The target is a BrnT family toxin from Verrucomicrobiota.

Target sequence: MDFDWEKWPNQPDCSLNQREVEESFEDPFSVRLFPDAPQFTANARFFNLGRTAGGSGIFSVYRANGKQIQVICARPFVVEEDFFYERQQEKTLTQGGAG

Starting nanobody, numbered sequentially along the chain: QVQLQESGGGLVQAGGSLRLSCTTSGLTVSTVDMSWFRQAPGEEREFVGAIYWGFGATDYADSVKGRFTISRDNAKNTFYLQMNSLKTEDTAVYYCAALEWSLLDLLEMYYYWGQGTQVTVSS

Structure prediction before any mutation:
């Protein structure tokens, strides 16, 4: 996975580093959320819920150009996102076991 | 139940300024990100800027950065797009959109859309 960090602003209220954010995108159980109105997807912002190798959940806002991911902002999960991630992981393990 | 209504569009000369408003109702404040999009005739709708509620940060398309500013008045349930140094290329219908998600059993992501307001920049 290829990232563009050139425009990454220093996020003042987050102790996350770029490597931790990258790990959360590389999580095989990561959940990527897209706008559900495709006619408005030009330059759209997307969301990623993923965990680091250490198990910390990271919620990210990003855009992609088909070659690179540009992370706009990132933060740790809130409780609701943690529950959502675990529910999606459970569904993937029980419903997609043939993959 | 969610309603977004844009206002403040109109005709303005190049180099001028305009402020758009987006009045909201029916939103859950703690779970909402607000964005502005625009669409010129014959083009796809494109992102203009956003204010991300949980981050306290704003974000802008490169084409408007430094000229446009997004702000919020929570007491009035209103979001603003201040547009300065307008160019003819900024002519478009401008839409506000809200992204709200539910955490019941499944996170559901929605964009709620206003009807749009026309901005026309003449040379």
């Amino acid at each position: 996975m290829d990232f563009d960090w050139e425009k990454w602003p220093n996020q003042p209220d987050c102790s996350l580093n770029q490597r931790e954010v990258e790990e959360s995108f590389e999580d095989p159980f990561s959940v990527r959320l897209f706008p559900d109105a495709p006619q408005f997807t030009a330059n759209a912002r997307f969301f990623n819920l993923g965990r680091t190798a250490g198990g910390s959940g990271i919620f990210s806002v990003y855009r992609a150009n088909g070659k690179q991911i540009q992370v706009i902002c990132a933060r740790p999960f809130v409780v609701e996102e943690d529950f959502f991630y675990e529910r999606q992981q459970e569904k993937t393990l029980t419903q997609g076991g043939a993959g | 139940q969610v309603q977004l209504q844009e206002s403040g569009g109109g005709l303005v000369q190049a180099g001028g300024s305009l402020r758009l408003s987006c009045t909201t109702s029916g939103l859950t404040v703690s779970t909402v990100d607000m964005s502005w999009f625009r669409q010129a005739p014959g083009e796809e709708r494109e992102f203009v800027g956003a204010i991300y509620w949980g981050f306290g940060a704003t974000d802008y398309a490169d084409s408007v950065k430094g000229r446009f500013t997004i702000s919020r008045d929570n007491a009035k349930n209103t979001f603003y797009l201040q547009m300065n140094s307008l160019k003819t290329e900024d002519t478009a219908v401008y839409y506000c959109a809200a992204l709200e998600w539910s955490l019941l059993d499944l996170l559901e992501m929605y964009y709620y859309w206003g009807q749009g307001t026309q901005v026309t920049v003449s040379s």

All structures and binding effects here were computed rather than measured, and may be mistaken.

## Trial 1: CDR2 and CDR3

Tyr52Phe/Leu99Ile/Trp101Phe improved predicted binding and became the running best. The pose shifted, and residue 52, now without its hydroxyl, added target Arg45 and Ile72 to its contacts with Val61 and Cys73. Residue 99 moved from target Phe47 to Pro35 and Phe40, while residue 101 left charged Glu81 for Leu33 and Phe59, more natural partners for an aromatic ring. Better hydrophobic packing plausibly outweighed a lost salt bridge between binder Asp59 and target Arg45.

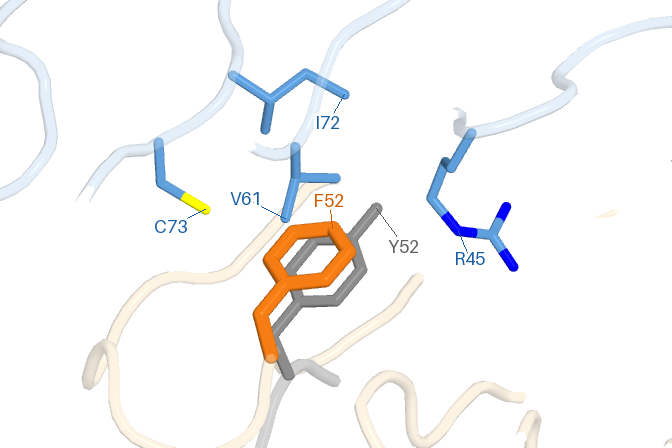
Tyr52Phe, with the old side chain gray, the new one orange, and target Arg45, Val61, Ile72 and Cys73 blue. Dashes in these pictures mark polar contacts in a single prediction; the discussion ignores those that don't recur across predictions.

## Trial 2: Position 103

With Leu103Arg, computed binding went down sharply. The leucine had rested against target Phe84, its backbone hydrogen-bonded to Arg87. The variant had no reliable pose, so we can only suspect that a positive charge was unwelcome near that target arginine in this arrangement.

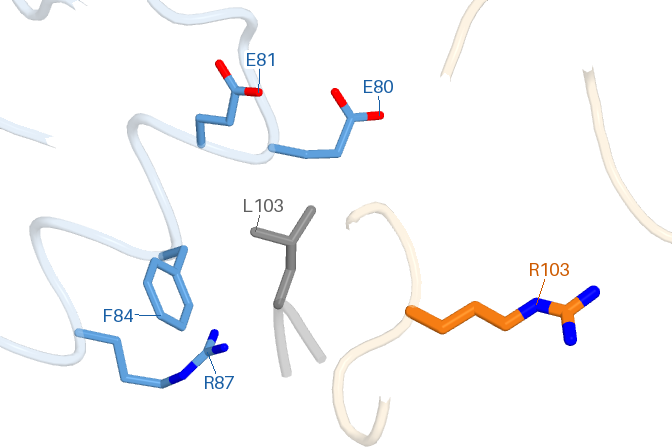
Leu103Arg overlaid on the earlier pose, with target Glu80, Glu81, Phe84 and Arg87.

## Trial 3: Position 111

Tyr111Ala was predicted to be strongly deleterious. The tyrosine had lain against target Pro35, Ala37 and Phe40 and hydrogen-bonded to the backbone of Asp36. Alanine offers neither ring nor hydroxyl, which probably explains why no convincing complex emerged.

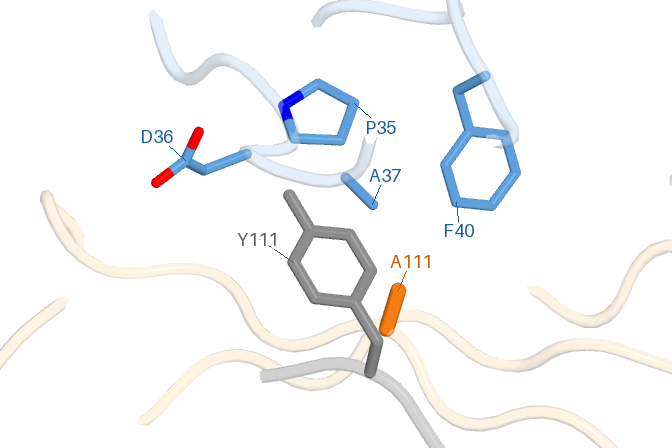
Tyr111Ala beside target Pro35, Asp36, Ala37 and Phe40.

## Trial 4: Positions 55, 102 and 105

Phe55Met/Ser102Ala/Asp105Asn ranked far lower. Methionine kept the ring's contacts with target Phe59, Cys73, Ala74 and Arg75 but lost Val61, while binder residues 102 and 105 had only grazed the target. Binder Val29 and Val32 also lost their packing, although new contacts appeared elsewhere. A flexible chain may have replaced the flat ring poorly, but that mutation was not tested alone.

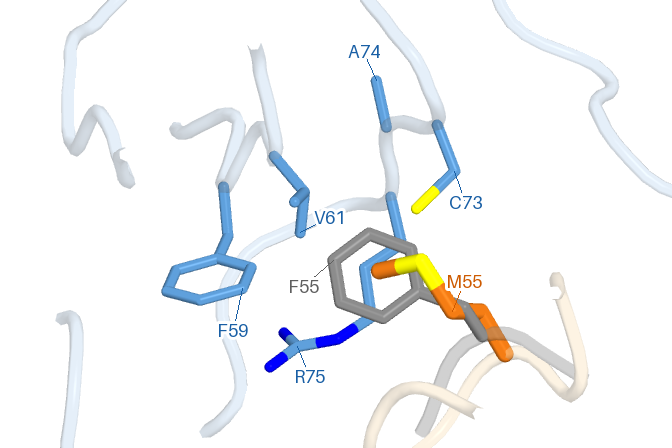
Phe55Met among target Phe59, Val61, Cys73, Ala74 and Arg75.

## Trial 5: Within CDR2

Predicted binding was greatly reduced by Phe52Glu/Trp53Glu/Thr58Ser. Binder Phe52 had covered a largely nonpolar patch around target Val61, Trp53 had made a backbone hydrogen bond to target Arg75, and Thr58 had no lasting contact. The variant could not be placed reliably, and the cost of burying a carboxylate at 52 is one likely reason.

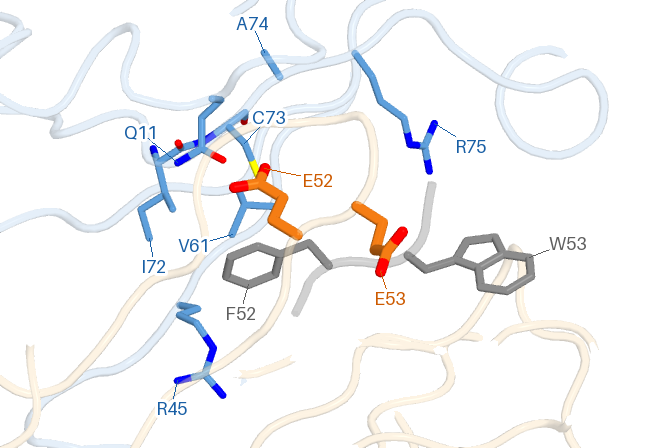
Phe52Glu/Trp53Glu overlaid on the earlier pose, with target residues including Arg45, Val61, Ile72 and Arg75.

## Trial 6: Positions 52 and 104

Phe52Ile/Leu104Arg ranked lower than the running best. Isoleucine held on to target Val61 and Cys73 but no longer reached Arg45 or Ile72, and neighbouring binder residues lost contact with target Phe59. Binder Arg104 gained a backbone hydrogen bond to target Arg87. The pattern suggests that position 52 needed reach as well as hydrophobicity.

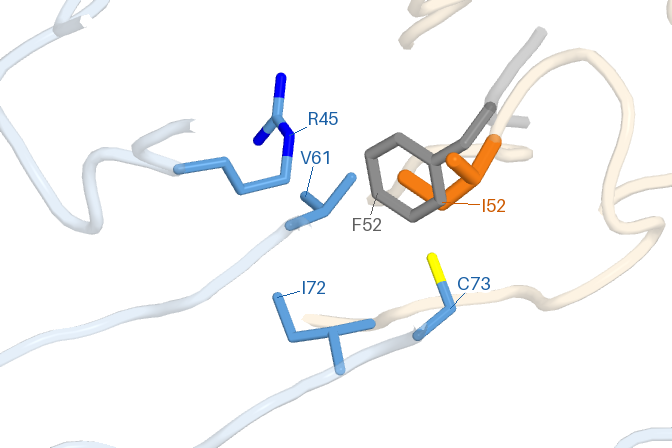
Phe52Ile against target Arg45, Val61, Ile72 and Cys73.

## Trial 7: Exchanging hydrophobic residues

Computed binding went down with Phe52Ile/Phe55Leu/Leu107Phe. Binder Ile52 retained only target Val61, and Leu55 lost Phe59, Val61 and Ala74 while picking up Asp13. Binder Leu107 had nestled against target Val31, Leu33 and Phe84, whereas phenylalanine merely brushed Gln88. All three positions stayed hydrophobic, so shape was probably what mattered.

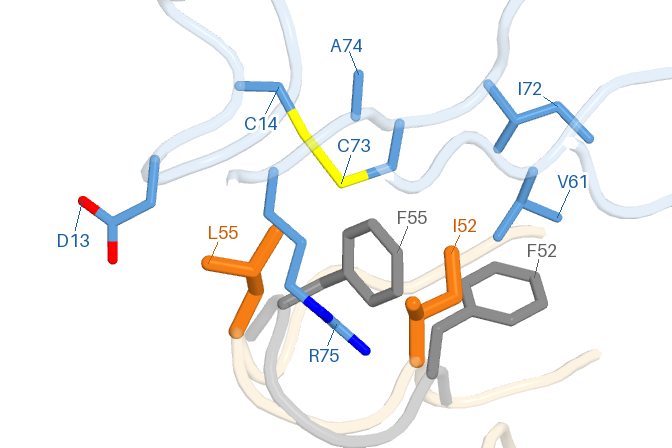
Phe52Ile/Phe55Leu with target residues including Asp13, Val61, Cys73 and Arg75.

## Trial 8: Position 99

The reversion Ile99Leu greatly reduced predicted binding. Leucine kept target Pro35 but traded Phe40 for Phe47. Binder Val29 and Val32 lost their packing, and binder Lys65 came close to the like charge of target Arg63. This isolated one mutation from the first trial, and suggested that isoleucine's branching near the backbone helped seat the wider interface.

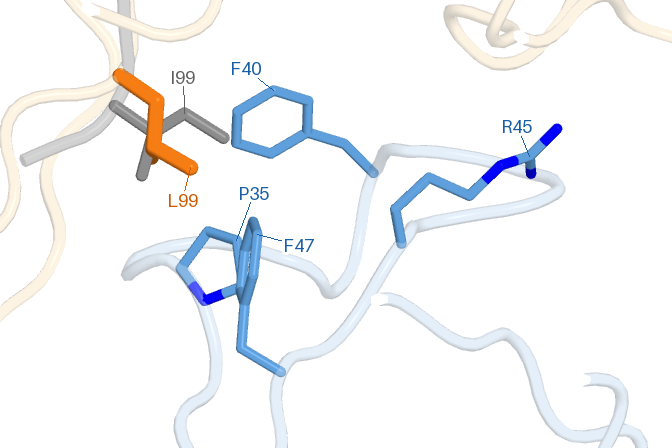
Ile99Leu near target Pro35, Phe40, Arg45 and Phe47.

## Trial 9: Position 59

Asp59Leu ranked far lower. In the running best, the aspartate formed a salt bridge with target Arg63. Leucine is similar in size but cannot pair with that charge, a likely reason why the variant found no dependable pose.

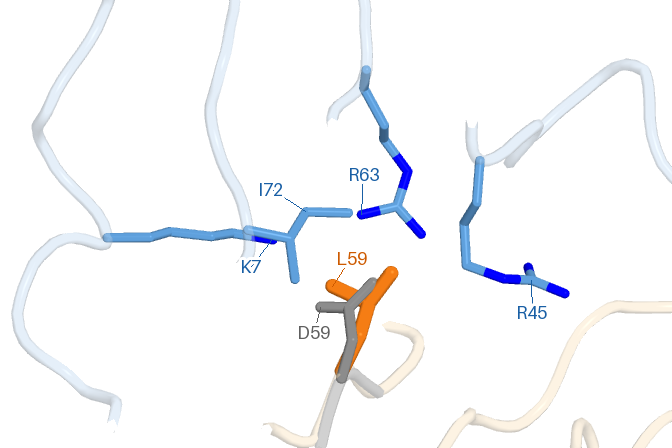
Asp59Leu overlaid on the earlier pose, with target Lys7, Arg45, Arg63 and Ile72.

## Trial 10: Positions 58 and 105

Thr58Pro/Asp105Asn was predicted to be beneficial and was carried forward. The local contacts do not explain why: residue 58 still had no stable partner, and residue 105 still only skimmed the surface near target Arg87. Elsewhere, binder Phe52 gained target Phe47 and Phe59, and binder Asp59 recovered its bridge to target Arg45, while CDR1 lost some packing. Proline may have stiffened CDR2, but neither mutation can take the credit alone.

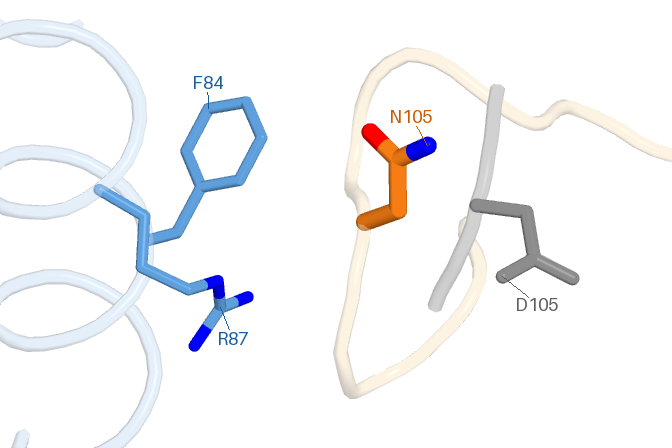
Asp105Asn near target Phe84 and Arg87, with the old binder overlaid on the new pose.

## Trial 11: Two isoleucines

Computed binding went far down with Ala50Ile/Leu107Ile. Binder Ala50 had sat against target Arg45, and Leu107 against target Leu33 and Phe84. With no trustworthy pose to inspect, crowding at 50 and a mismatched shape at 107 both remained possible.

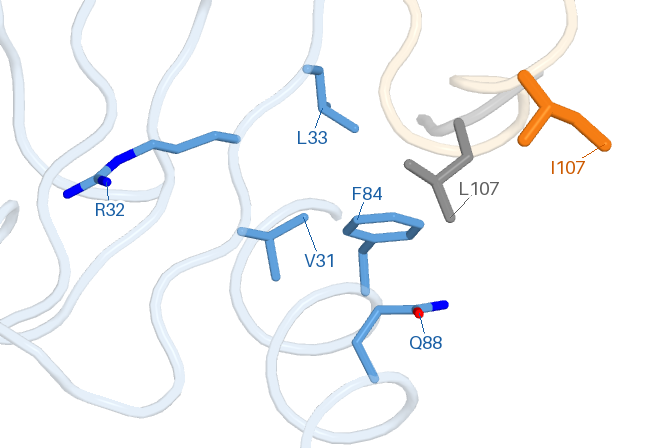
Leu107Ile with target Val31, Arg32, Leu33, Phe84 and Gln88.

## Trial 12: Positions 52 and 99

Phe52Leu/Ile99Thr was predicted to be highly deleterious. Binder Phe52 had been touching target Phe47 and Phe59, and Ile99 target Pro35 and Phe40. Both replacements were smaller, and threonine added polarity, so thinner hydrophobic packing may explain the lack of a credible complex.

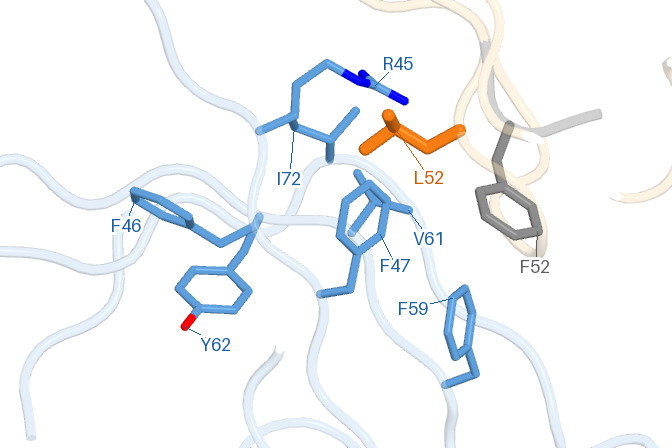
Phe52Leu overlaid on the earlier pose, with target residues including Arg45, Phe47, Phe59 and Val61.

## Trial 13: Position 106

Leu106Trp sharply reduced predicted binding. The leucine had fitted among target Leu33, Leu49 and Phe84. Tryptophan is also hydrophobic, but its rigid double ring was perhaps too large for that space, and the binder's placement became uncertain.

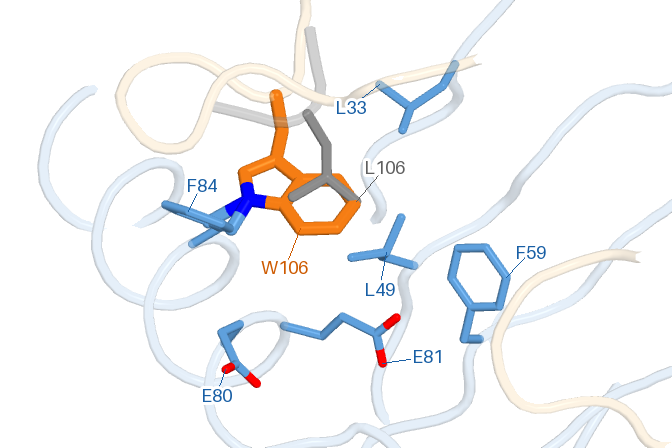
Leu106Trp with target residues including Leu33, Leu49, Phe59 and Phe84.

## Trial 14: Positions 56 and 105

Gly56Tyr/Asn105Leu ranked much lower. Binder Gly56 had only brushed target Cys73, and Asn105 target Phe84 and Arg87, so lost contacts hardly explain why no clear pose emerged. Tyrosine may have lacked room, or leucine may have been left exposed to solvent.

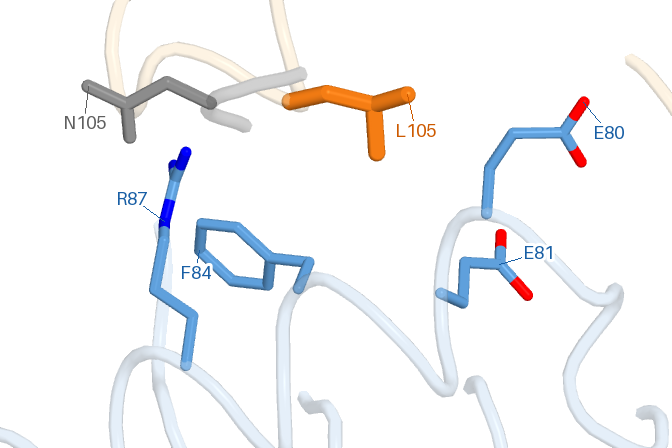
Asn105Leu near target Glu80, Glu81, Phe84 and Arg87.

## Trial 15: Three charged residues

With Ala50Asp/Gly56Lys/Tyr112Arg, predicted binding was greatly reduced. Binder Ala50 had touched target Arg45, Gly56 had grazed target Cys73, and Tyr112 had no persistent partner. An aspartate beside an arginine looks attractive, but no reliable pose supported such a pairing. As in trials 11 and 14, enlarging a small residue may have been costly.

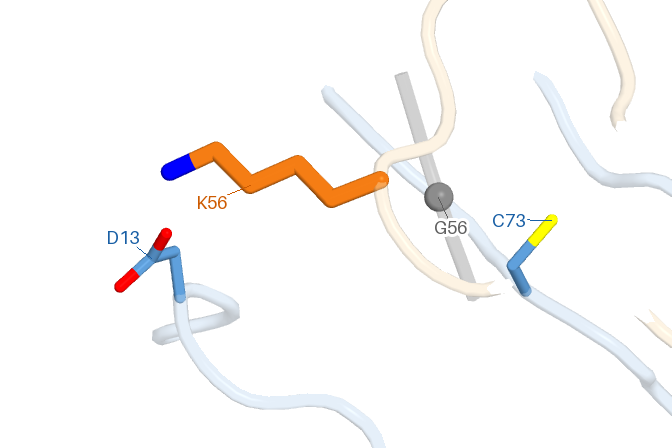
Gly56Lys overlaid on the earlier pose, with target Asp13 and Cys73.

## Trial 16: Position 103 again

Leu103Arg improved predicted binding this time and was kept. In the running best, which now carried Thr58Pro/Asp105Asn, residue 103 only grazed target Glu80, and the arginine did the same. In trial 2, the leucine had been engaged with target Phe84 and Arg87, so a looser position near an acid may have suited the charge better, though no salt bridge appeared there. Elsewhere, binder Val29 gained target Val78, and Val32 regained target Phe47 and Phe59, while binder Asp33, Ala50 and Phe52 each lost some packing.

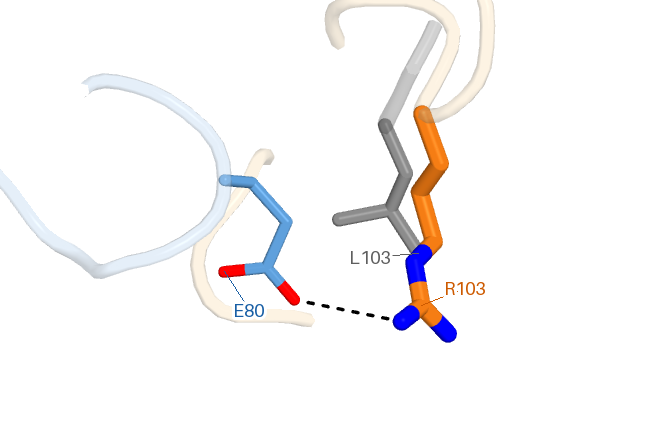
Leu103Arg beside target Glu80.

## What the predictions favor

The design from trial 16 was the best overall and ranked far higher than the start, carrying Tyr52Phe/Thr58Pro/Leu99Ile/Trp101Phe/Leu103Arg/Asp105Asn.

Final sequence: QVQLQESGGGLVQAGGSLRLSCTTSGLTVSTVDMSWFRQAPGEEREFVGAIFWGFGAPDYADSVKGRFTISRDNAKNTFYLQMNSLKTEDTAVYYCAAIEFSRLNLLEMYYYWGQGTQVTVSS

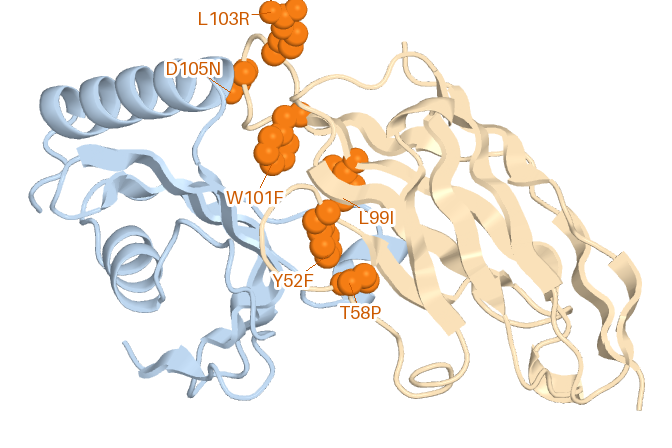
The final complex, with the target pale blue, the binder pale orange and side chains that differ from the start as orange spheres.

The predictions favor closely fitted hydrophobic side chains. In CDR2, that meant Phe52 against target Val61, Ile72 and Cys73, and Phe55, which finished against target Trp8, Cys14 and Leu16. In CDR3, it meant Ile99 on target Pro35 and Phe40, Phe101 on target Leu33, Phe47 and Phe59, and leucines at 106 and 107 on target Phe84. They also favor two polar anchors: binder Asp59, pairing with target Arg45 and Arg63, and binder Tyr111, combining ring packing with hydrogen bonds to target Asp36 and Ala37.

They argue against removing either anchor, putting leucine at 99 or putting tryptophan at 106. Less directly, since these mutations came in groups, they disfavor losing the rings at 52 and 55 or enlarging binder Ala50 and Gly56. Arginine at 103 was favored only once Pro58 and Asn105 were in place, so that choice should be judged in the design that will carry it.